Minibinder design against a Streptomyces RICIN domain-containing protein

The surface this binder covers is made mostly of loops: a proline-rich stretch carrying a phenylalanine, a loop with a tyrosine and an aspartate, and the residues near the target's C-terminus. The target is a RICIN domain-containing protein from Streptomyces, possibly just one domain of it. The binder is a helical minibinder of 64 residues that meets this surface mainly with its third and fourth helices. All structures and changes in binding described here come from computation, not experiment.

Target sequence: MKRKNRKKHCMSRLRAKSVVTTAISGLAITMGMITPAAAEPPPSFPVPYANGQSGTCLDWAGGTTVGVWHCNYGADNQAWGAERTSPNTWRFRNQASGACLDWSVETTRVGSWHCNGGLNQDWYVVSNQDDHDAVTYELRNKASGTCLDWSEGANRVGVWHCNGGNNQLWYIPLTP

Starting binder sequence: MKLVDRVQMNDSMKEIIELLEEVAEAVEDELISRYLHYIVYIFRNNGMEKGKKVARQVLEVLEA

Modelled complex:
């Protein structure tokens, strides 16, 4: 470890490491049953999610409408907080609407709905990270058994049979 | 004092950004460092009020 040795700077680094180490301890517990891919839980604070193929962000467009749009960092309607509902399932709450990412049993469409604890608002999350790449997330709806999917042809967000395609992988587009 | 409190109590965006970048450079966890740089980005592009809101949301979780 290379240091510019100043007492003030050294103390700052030690305090920063202590703060970060404490925060990480809670996250590490969720990895106790690790499968082939390293599990990285989605953060509970609101963040944007970009589609791995389109590069555009999951977007609440008002009412029940959820789609993708150019990423506008700082926009509350593109910020989603993950709330854990079981060891490997989460609901995703939109910062602007306060509502949840929802697969409608009636319409079979993905949209926005009041958070109600239903299985159709409950998503299994599998995280993947190749060396040096951003963590990607596959979201599988507990009610439908299918994955959150950007349809290139329709330019629409929905669900589809899970197939591992880039259009079914979502990442947090942290800049740069 | 927690990092979130240091950010909230500071009225200088330049000083807040310098603090967050110093912490981001010092932490060993790459993901935590990326979240800190995300907060810096929000301060730079969305201003003080939004930056402090996002910082609170993120840092309260990271420091819990």
């Amino acid at each position: 470890m290379k240091r510019k040795n100043r007492k003030k700077h050294c103390m700052s680094r030690l305090r920063a490491k202590s703060v970060v180490t404490t925060a990480i301890s809670g996250l590490a517990i969720t990895m106790g049953m690790i499968t082939p891919a390293a599990a990285e839980p989605p953060p509970s604070f609101p963040v944007p999610y970009a589609n791995g193929q389109s590069g555009t962000c999951l977007d609440w467009a008002g009412g029940t409408t959820v789609g993708v749009w150019h990423c506008n960092y700082g926009a509350d309607n593109q910020a989603w907080g993950a709330e854990r509902t079981s060891p490997n399932t989460w609901r995703f709450r939109n910062q602007a609407s306060g509502a949840c990412l929802d697969w409608s049993v009636e319409t079979t469409r993905v949209g926005s709905w009041h958070c109600n604890g239903g299985l159709n608002q409950d998503w299994y999350v599998v995280s993947n990270q190749d060396d040096h790449d951003a963590v990607t997330y596959e979201l599988r709806n507990k009610a439908s058994g299918t994955c959150l999917d950007w349809s290139e042809g329709a330019n629409r967000v929905g669900v589809w049979h899970c197939n591992g395609g880039n259009n079914q992988l979502w990442y947090i587009p942290l800049t740069p | 004092m927690k990092l979130v409190d240091r950010v909230q109590m500071n009225d200088s965006m330049k000083e807040i950004i310098e603090l967050l970048e110093e912490v981001a450079e010092a932490v060993e966890d790459e993901l935590i460092s990326r979240y800190l740089h995300y907060i810096v980005y929000i301060f730079r592009n969305n201003g003080m009020e939004k930056g402090k809101k996002v910082a609170r949301q993120v840092l309260e979780v990271l420091e819990a």

Each round edits the binder and is compared with the parent sequence, the best design up to that point.

Round 1. L31N replaces a leucine in helix 3 that rests against the target's E40. Predicted binding is sharply reduced, and the parent sequence stays. The variant has no reliable placement on the target. Asparagine is similar in size to leucine but polar, so this design may depend on nonpolar contact here.

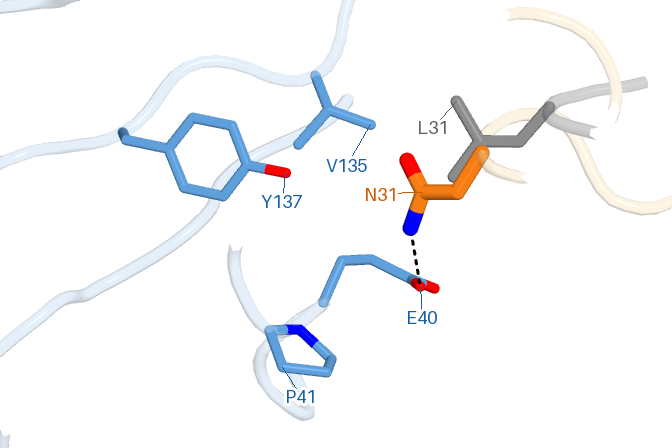
L31N near target E40, P41, V135 and Y137, with the old side chain gray, the new one orange and target residues blue. These views use one predicted model apiece and draw its polar contacts as dashes; only those that persist from model to model count as bonds in the text.

Round 2. E22L, A26V and K53Y come together. In helix 2, E22 grazes target S12 and A26 has no steady partner; in helix 4, K53 forms a salt bridge with target D76. The variant ranks far worse and is dropped. Its binding position is uncertain. Tyrosine cannot replace the positive charge facing D76, which is a plausible cause, though the three edits cannot be separated.

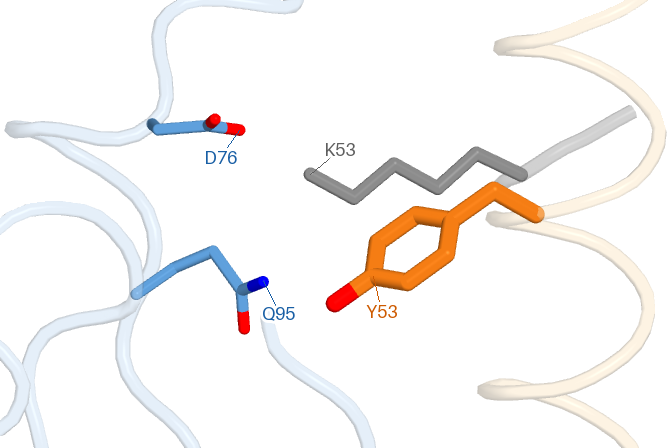
K53Y, overlaid on the parent's pose, near target D76 and Q95.

Round 3. L31H, R34L and K50H change three interface residues. L31 touches target E40, and R34 lies on target L174. K50 pairs with target D76, while also contacting target G74 and hydrogen-bonding to its backbone. The predicted effect is strongly negative, so none is kept. No dependable pose emerges. Histidine is shorter than lysine and mostly neutral, so it probably cannot do the work of K50, but either of the other edits could also be responsible.

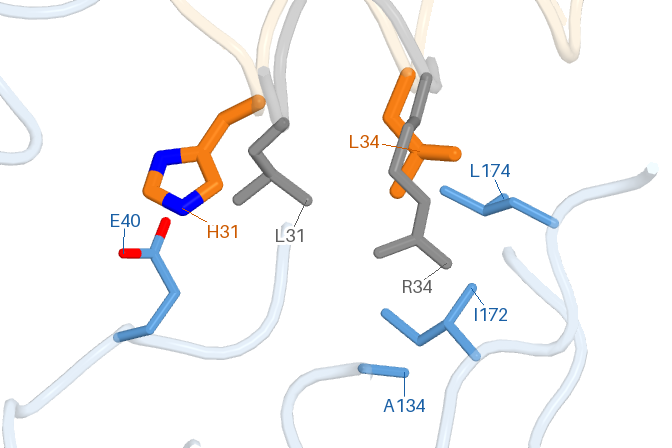
R34L and L31H, overlaid on the parent's pose, near target E40, A134, I172 and L174.

Round 4. E30I replaces a helix 3 glutamate that has no consistent contact with the target. Predicted binding is improved, and this becomes the parent sequence. I30 only brushes target Q129, but the binder shifts: its L31 gains contact with target V135, and its R34 hydrogen-bonds to the backbone of target D133. Removing a negative charge may let this end of the helix settle against the loop carrying D133.

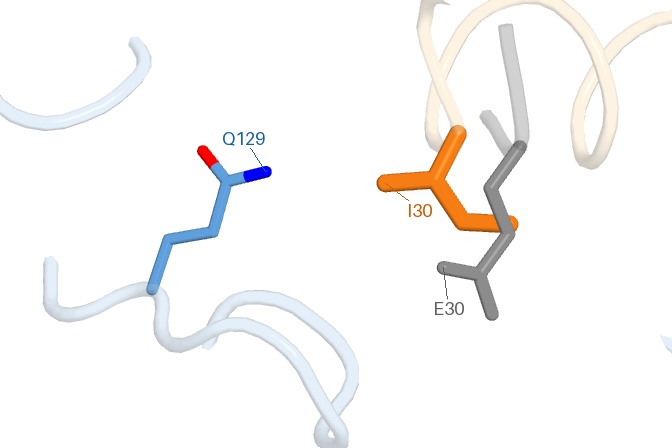
E30I beside target Q129.

Round 5. E28W, L62D and A64K are made at once. The loop residue E28 has no steady partner, L62 in helix 4 sits against target L27 and F45, and the terminal A64 skims target G26. The variant is predicted to bind much more weakly and is set aside. The model cannot place it with confidence. An aspartate against two hydrophobic side chains is the likeliest problem, although it is not tested alone.

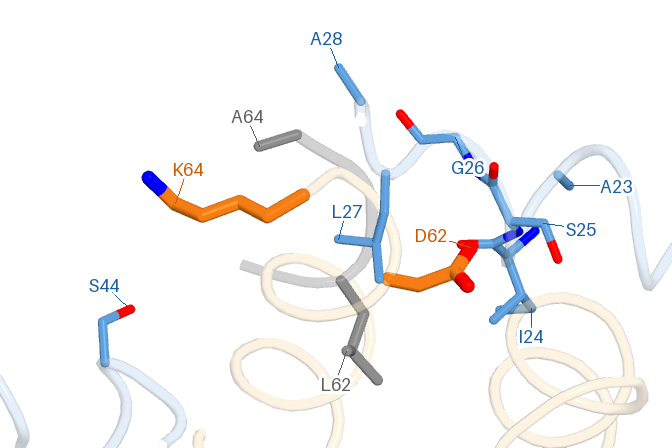
L62D and A64K, overlaid on the parent's pose, near target residues A23 to A28 and S44.

Round 6. L62I alters only the leucine that meets target L27 and F45. It ranks far worse, leaving the parent sequence in place. Again there is no trustworthy pose. Since isoleucine is just as hydrophobic, shape seems to matter: its branch next to the backbone may fit poorly and is less favorable in a helix.

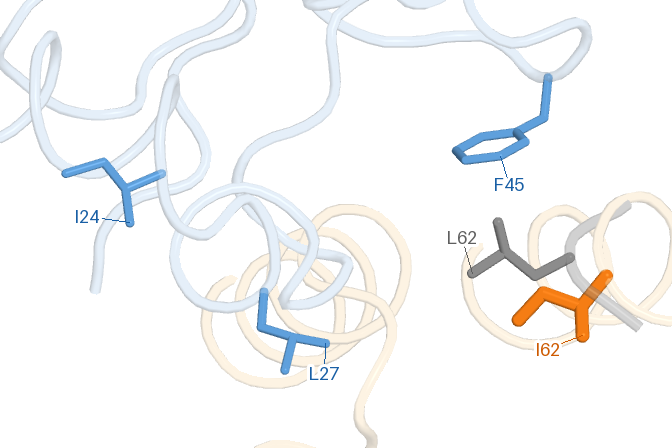
L62I near target I24, L27 and F45.

Round 7. A26E, L31N and H37R are combined. A26 lightly touches target K17, L31 now contacts target E40, Q129 and V135, and H37 in helix 3 has no regular partner. The set is predicted to stabilize the complex, and all three edits are carried forward. In the shifted pose, N31 stays against E40 and hydrogen-bonds to Q129, while E26 and R37 make no steady target contact. L31N alone was strongly unfavorable in round 1, so its effect appears to depend on context. I30 may have brought Q129 within reach, or the two accompanying edits may supply the gain.

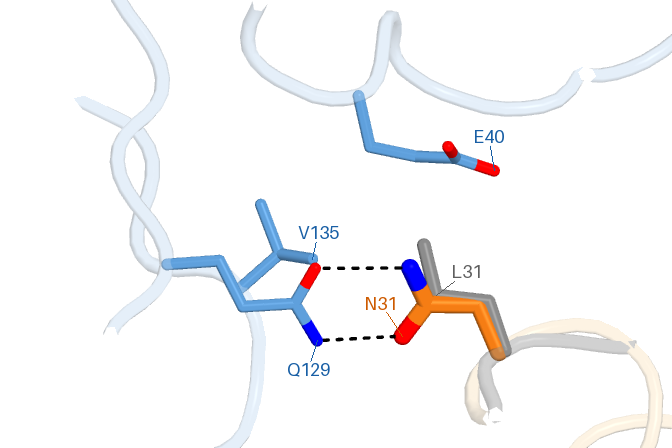
L31N near target E40, Q129 and V135, with the old binder overlaid on the new pose.

Round 8. Y41L replaces a helix 3 tyrosine that lies against target Y73. The variant is predicted to bind more tightly and takes over as the parent sequence. L41 keeps the Y73 contact as the binder adjusts its position. An aromatic ring seems unnecessary here, and the smaller leucine may let the helix sit more comfortably.

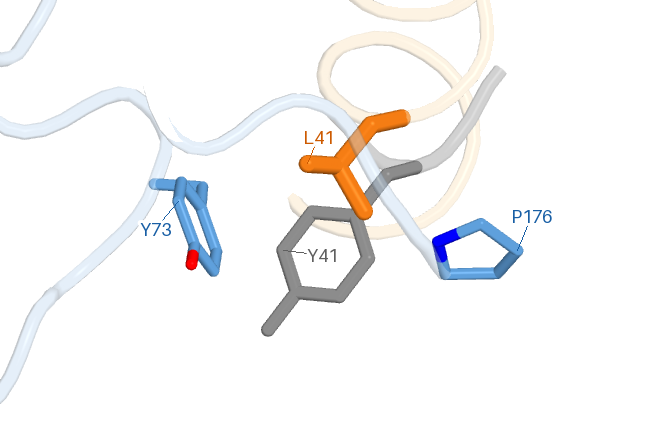
Y41L near target Y73 and P176.

Round 9. Y35E changes the helix 3 tyrosine that covers target P43 and F45. Predicted binding is greatly reduced, and Y35 stays. The variant finds no well-defined position. Glutamate probably suits this patch badly because it replaces a broad ring with a charge that is costly to bury.

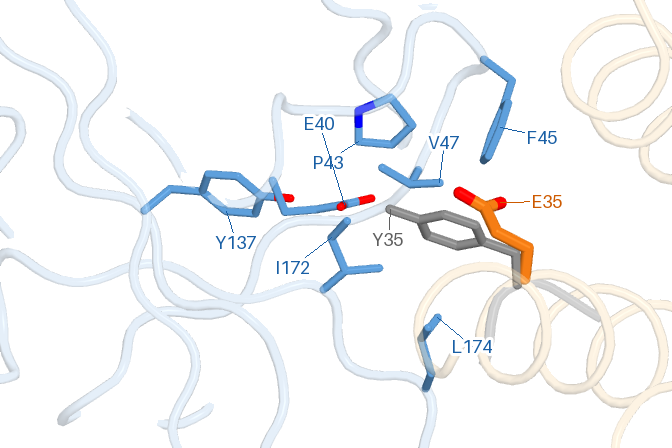
Y35E, overlaid on the parent's pose, near target P43, F45, I172 and L174.

Round 10. Y35M puts methionine in place of the same tyrosine on target P43 and F45. This ranks far worse and is not retained. M35 still touches F45 and reaches target I172, but loses P43. Hydrophobicity alone appears insufficient, perhaps because a flexible chain cannot cover proline and phenylalanine together as a flat ring does.

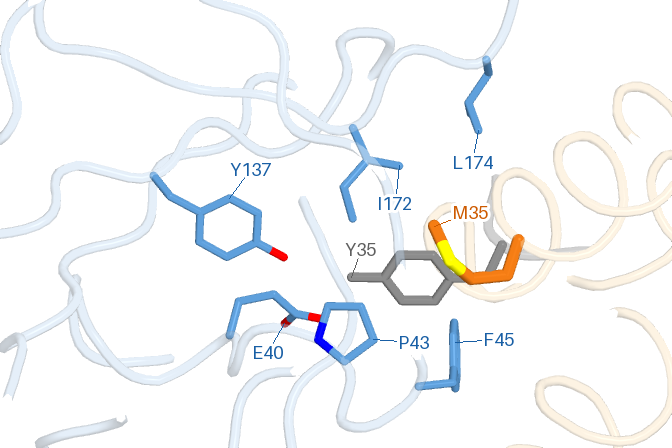
Y35M near target P43, F45, I172 and L174.

Round 11. E26Q, I32E and R34Q are applied together. In the current parent sequence, E26 contacts target K7 and M11, and I32 grazes target L14. R34 lies against target D133 and L174 and hydrogen-bonds to the backbone of target H132 and D133. The edits are predicted to destabilize the complex substantially and are discarded. The binder moves, Q26 has no steady contact, E32 just reaches target M31, and Q34 retains only L174. Binder Y38 gains a hydrogen bond to the backbone of target P46, but binder I42 leaves target Y73. Losing the arginine's backbone bonds may contribute, though no single edit can be blamed.

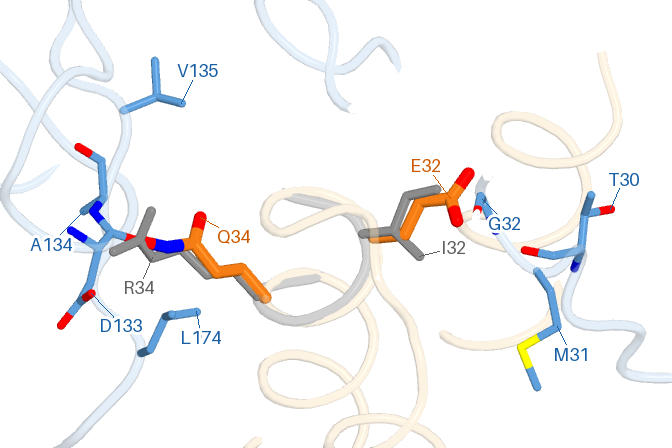
R34Q and I32E near target M31, D133 and L174, with the old binder overlaid on the new pose.

Round 12. E26A restores the original alanine where glutamate touches target K7 and M11. The predicted effect is large and negative, so E26 remains. A26 has no stable partner and the pose changes. Binder I30 gains contact with target Q129 and D133, and binder R34 with target V135, but the hydrogen bonds from binder N31 to Q129 and from R34 to the target backbone disappear. The glutamate may help orient the binder, perhaps through attraction to the target's basic N-terminal segment.

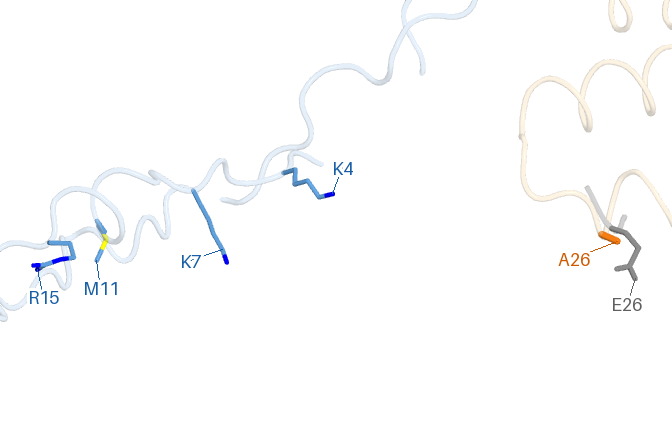
E26A near target K4, K7, M11 and R15.

Round 13. Y35V substitutes valine for the tyrosine over target P43 and F45. The variant is predicted to bind far more weakly, and the parent sequence is kept. Its placement is unresolved. Valine is probably too short to span the patch, consistent with a need for the ring.

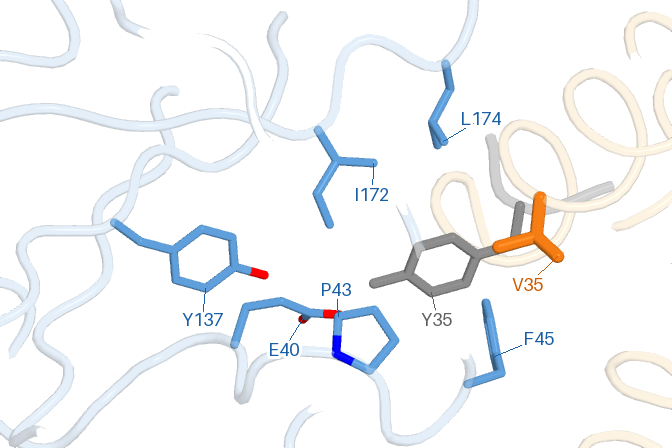
Y35V near target P43, F45, I172 and L174.

Round 14. N31R replaces the asparagine that touches target E40 and hydrogen-bonds to target Q129. It ranks worse and is not adopted. R31 still contacts E40, but forms no salt bridge with it and loses the Q129 bond. As the binder shifts, its R34 stops lying against target D133, while its L3, R6 and E26 pick up target A23, V19 and V20, respectively. Arginine may be too long for this spot despite its complementary charge.

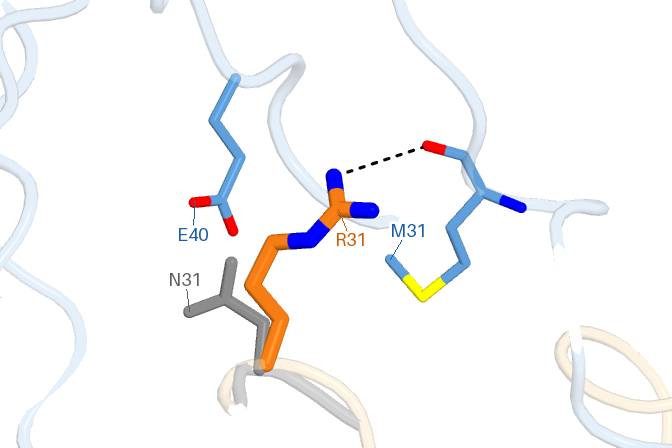
N31R near target M31 and E40, with the old binder overlaid on the new pose.

Round 15. V23K changes a helix 2 valine in slight contact with target M11 and L14. Predicted binding is improved, making this the new parent sequence. K23 has no steady target contact. Elsewhere, binder L41 gains target L174, and binder R34 loses its hydrogen bond to the backbone of target D133. Lysine is more helix-friendly than valine, but the contacts do not clearly explain the gain.

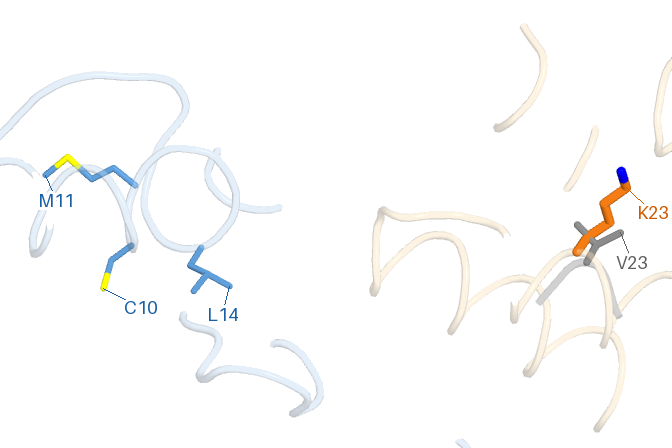
V23K near target C10, M11 and L14.

Round 16. L62N replaces the leucine resting on target F45. Predicted binding falls steeply, so L62 is retained. N62 makes no lasting contact, and binder I30 trades target H132 for D133. Together with the aspartate and isoleucine variants, this suggests that the position needs both leucine's nonpolar character and its shape.

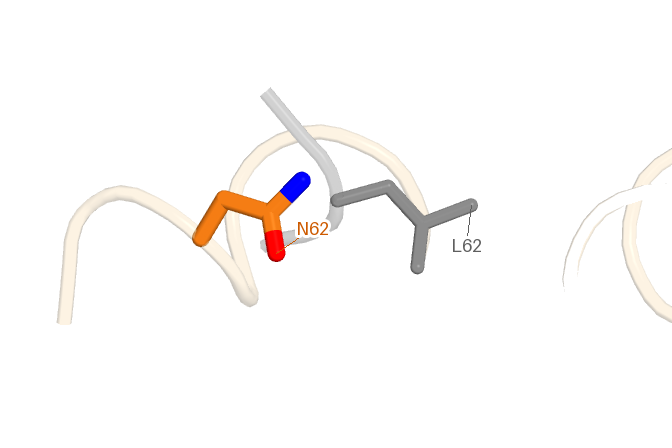
L62N, with the old binder overlaid on the new pose and no target residue close enough to be drawn.

Round 17. I42V, K50Y and V58I are introduced together. I42 touches target Y73, K50 binds the backbone of target G74 and pairs with target D76, and V58 sits on target F45. The combination ranks far worse and is dropped. In the altered pose, V42 contacts G74 instead of Y73, Y50 only brushes D76, and I58 stays on F45. Binder I30 also loses target H132. The missing lysine interactions are a likely cause, as in round 3, but neither round isolates them.

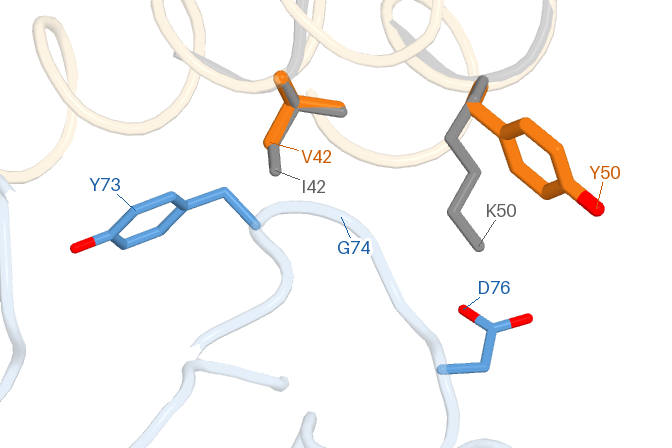
K50Y and I42V near target Y73, G74 and D76, with the old binder overlaid on the new pose.

Round 18. Y35Q places glutamine where tyrosine meets target P43 and F45. It is predicted to destabilize the complex greatly, and the parent sequence stands. No convincing pose is found. A neutral polar side chain fares poorly, as the charged and nonpolar ones did, which again points to the aromatic ring.

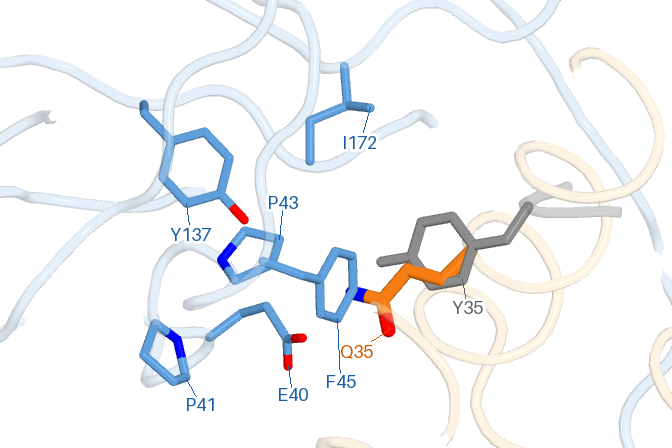
Y35Q near target E40, P43, F45 and I172.

The best design overall is the one from round 15, carrying V23K, A26E, E30I, L31N, H37R and Y41L. It ranks far better than the starting binder, and its interface is predicted with confidence.

Final binder sequence: MKLVDRVQMNDSMKEIIELLEEKAEEVEDINISRYLRYIVLIFRNNGMEKGKKVARQVLEVLEA

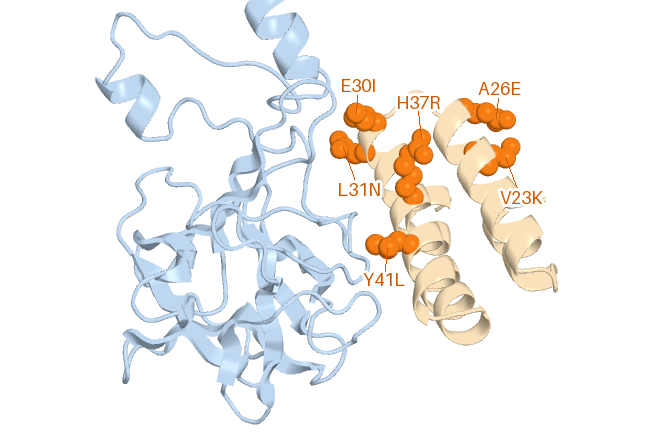
The whole final complex, with the target pale blue, the binder pale orange and the side chains that differ from the start as orange spheres.

The predictions favor a binder that covers target F45 and the prolines around it with well-fitted nonpolar side chains. Binder Y35 spans target P43 and F45, and all four replacements tried rank far worse. Binder V58, V61 and L62 also gather on F45, with leucine preferred at 62 even over isoleucine. Beside them, binder Y38 contacts target V47, P48 and L174, and binder Q57 rests on target P46. Leucine is favored over tyrosine at binder position 41, where it meets target Y73, L174 and P176, while binder I42 adds to the Y73 contact.

Polar contacts flank this core. On one side, binder K50 and K53 pair with target D76, and binder N46 and K50 hydrogen-bond to the backbone of target Y73 and G74, respectively. On the other, binder I30 lies against target H132, R34 bonds to the H132 backbone, and N31 bonds to target E40 and Q129. The predictions support keeping both lysines and R34, although each was changed only alongside other edits. They also favor isoleucine over glutamate at binder position 30, asparagine over arginine at 31 in this background, and lysine at 23 and glutamate at 26, even though these last two have no steady contact in the final model.

The changes to avoid, by these predictions, are removing the ring at binder position 35, making position 62 polar or branching it next to the backbone, and probably stripping positive charge from opposite target D76. Binder D29 remains close to the like-charged target E40, a possible repulsion that no round tests.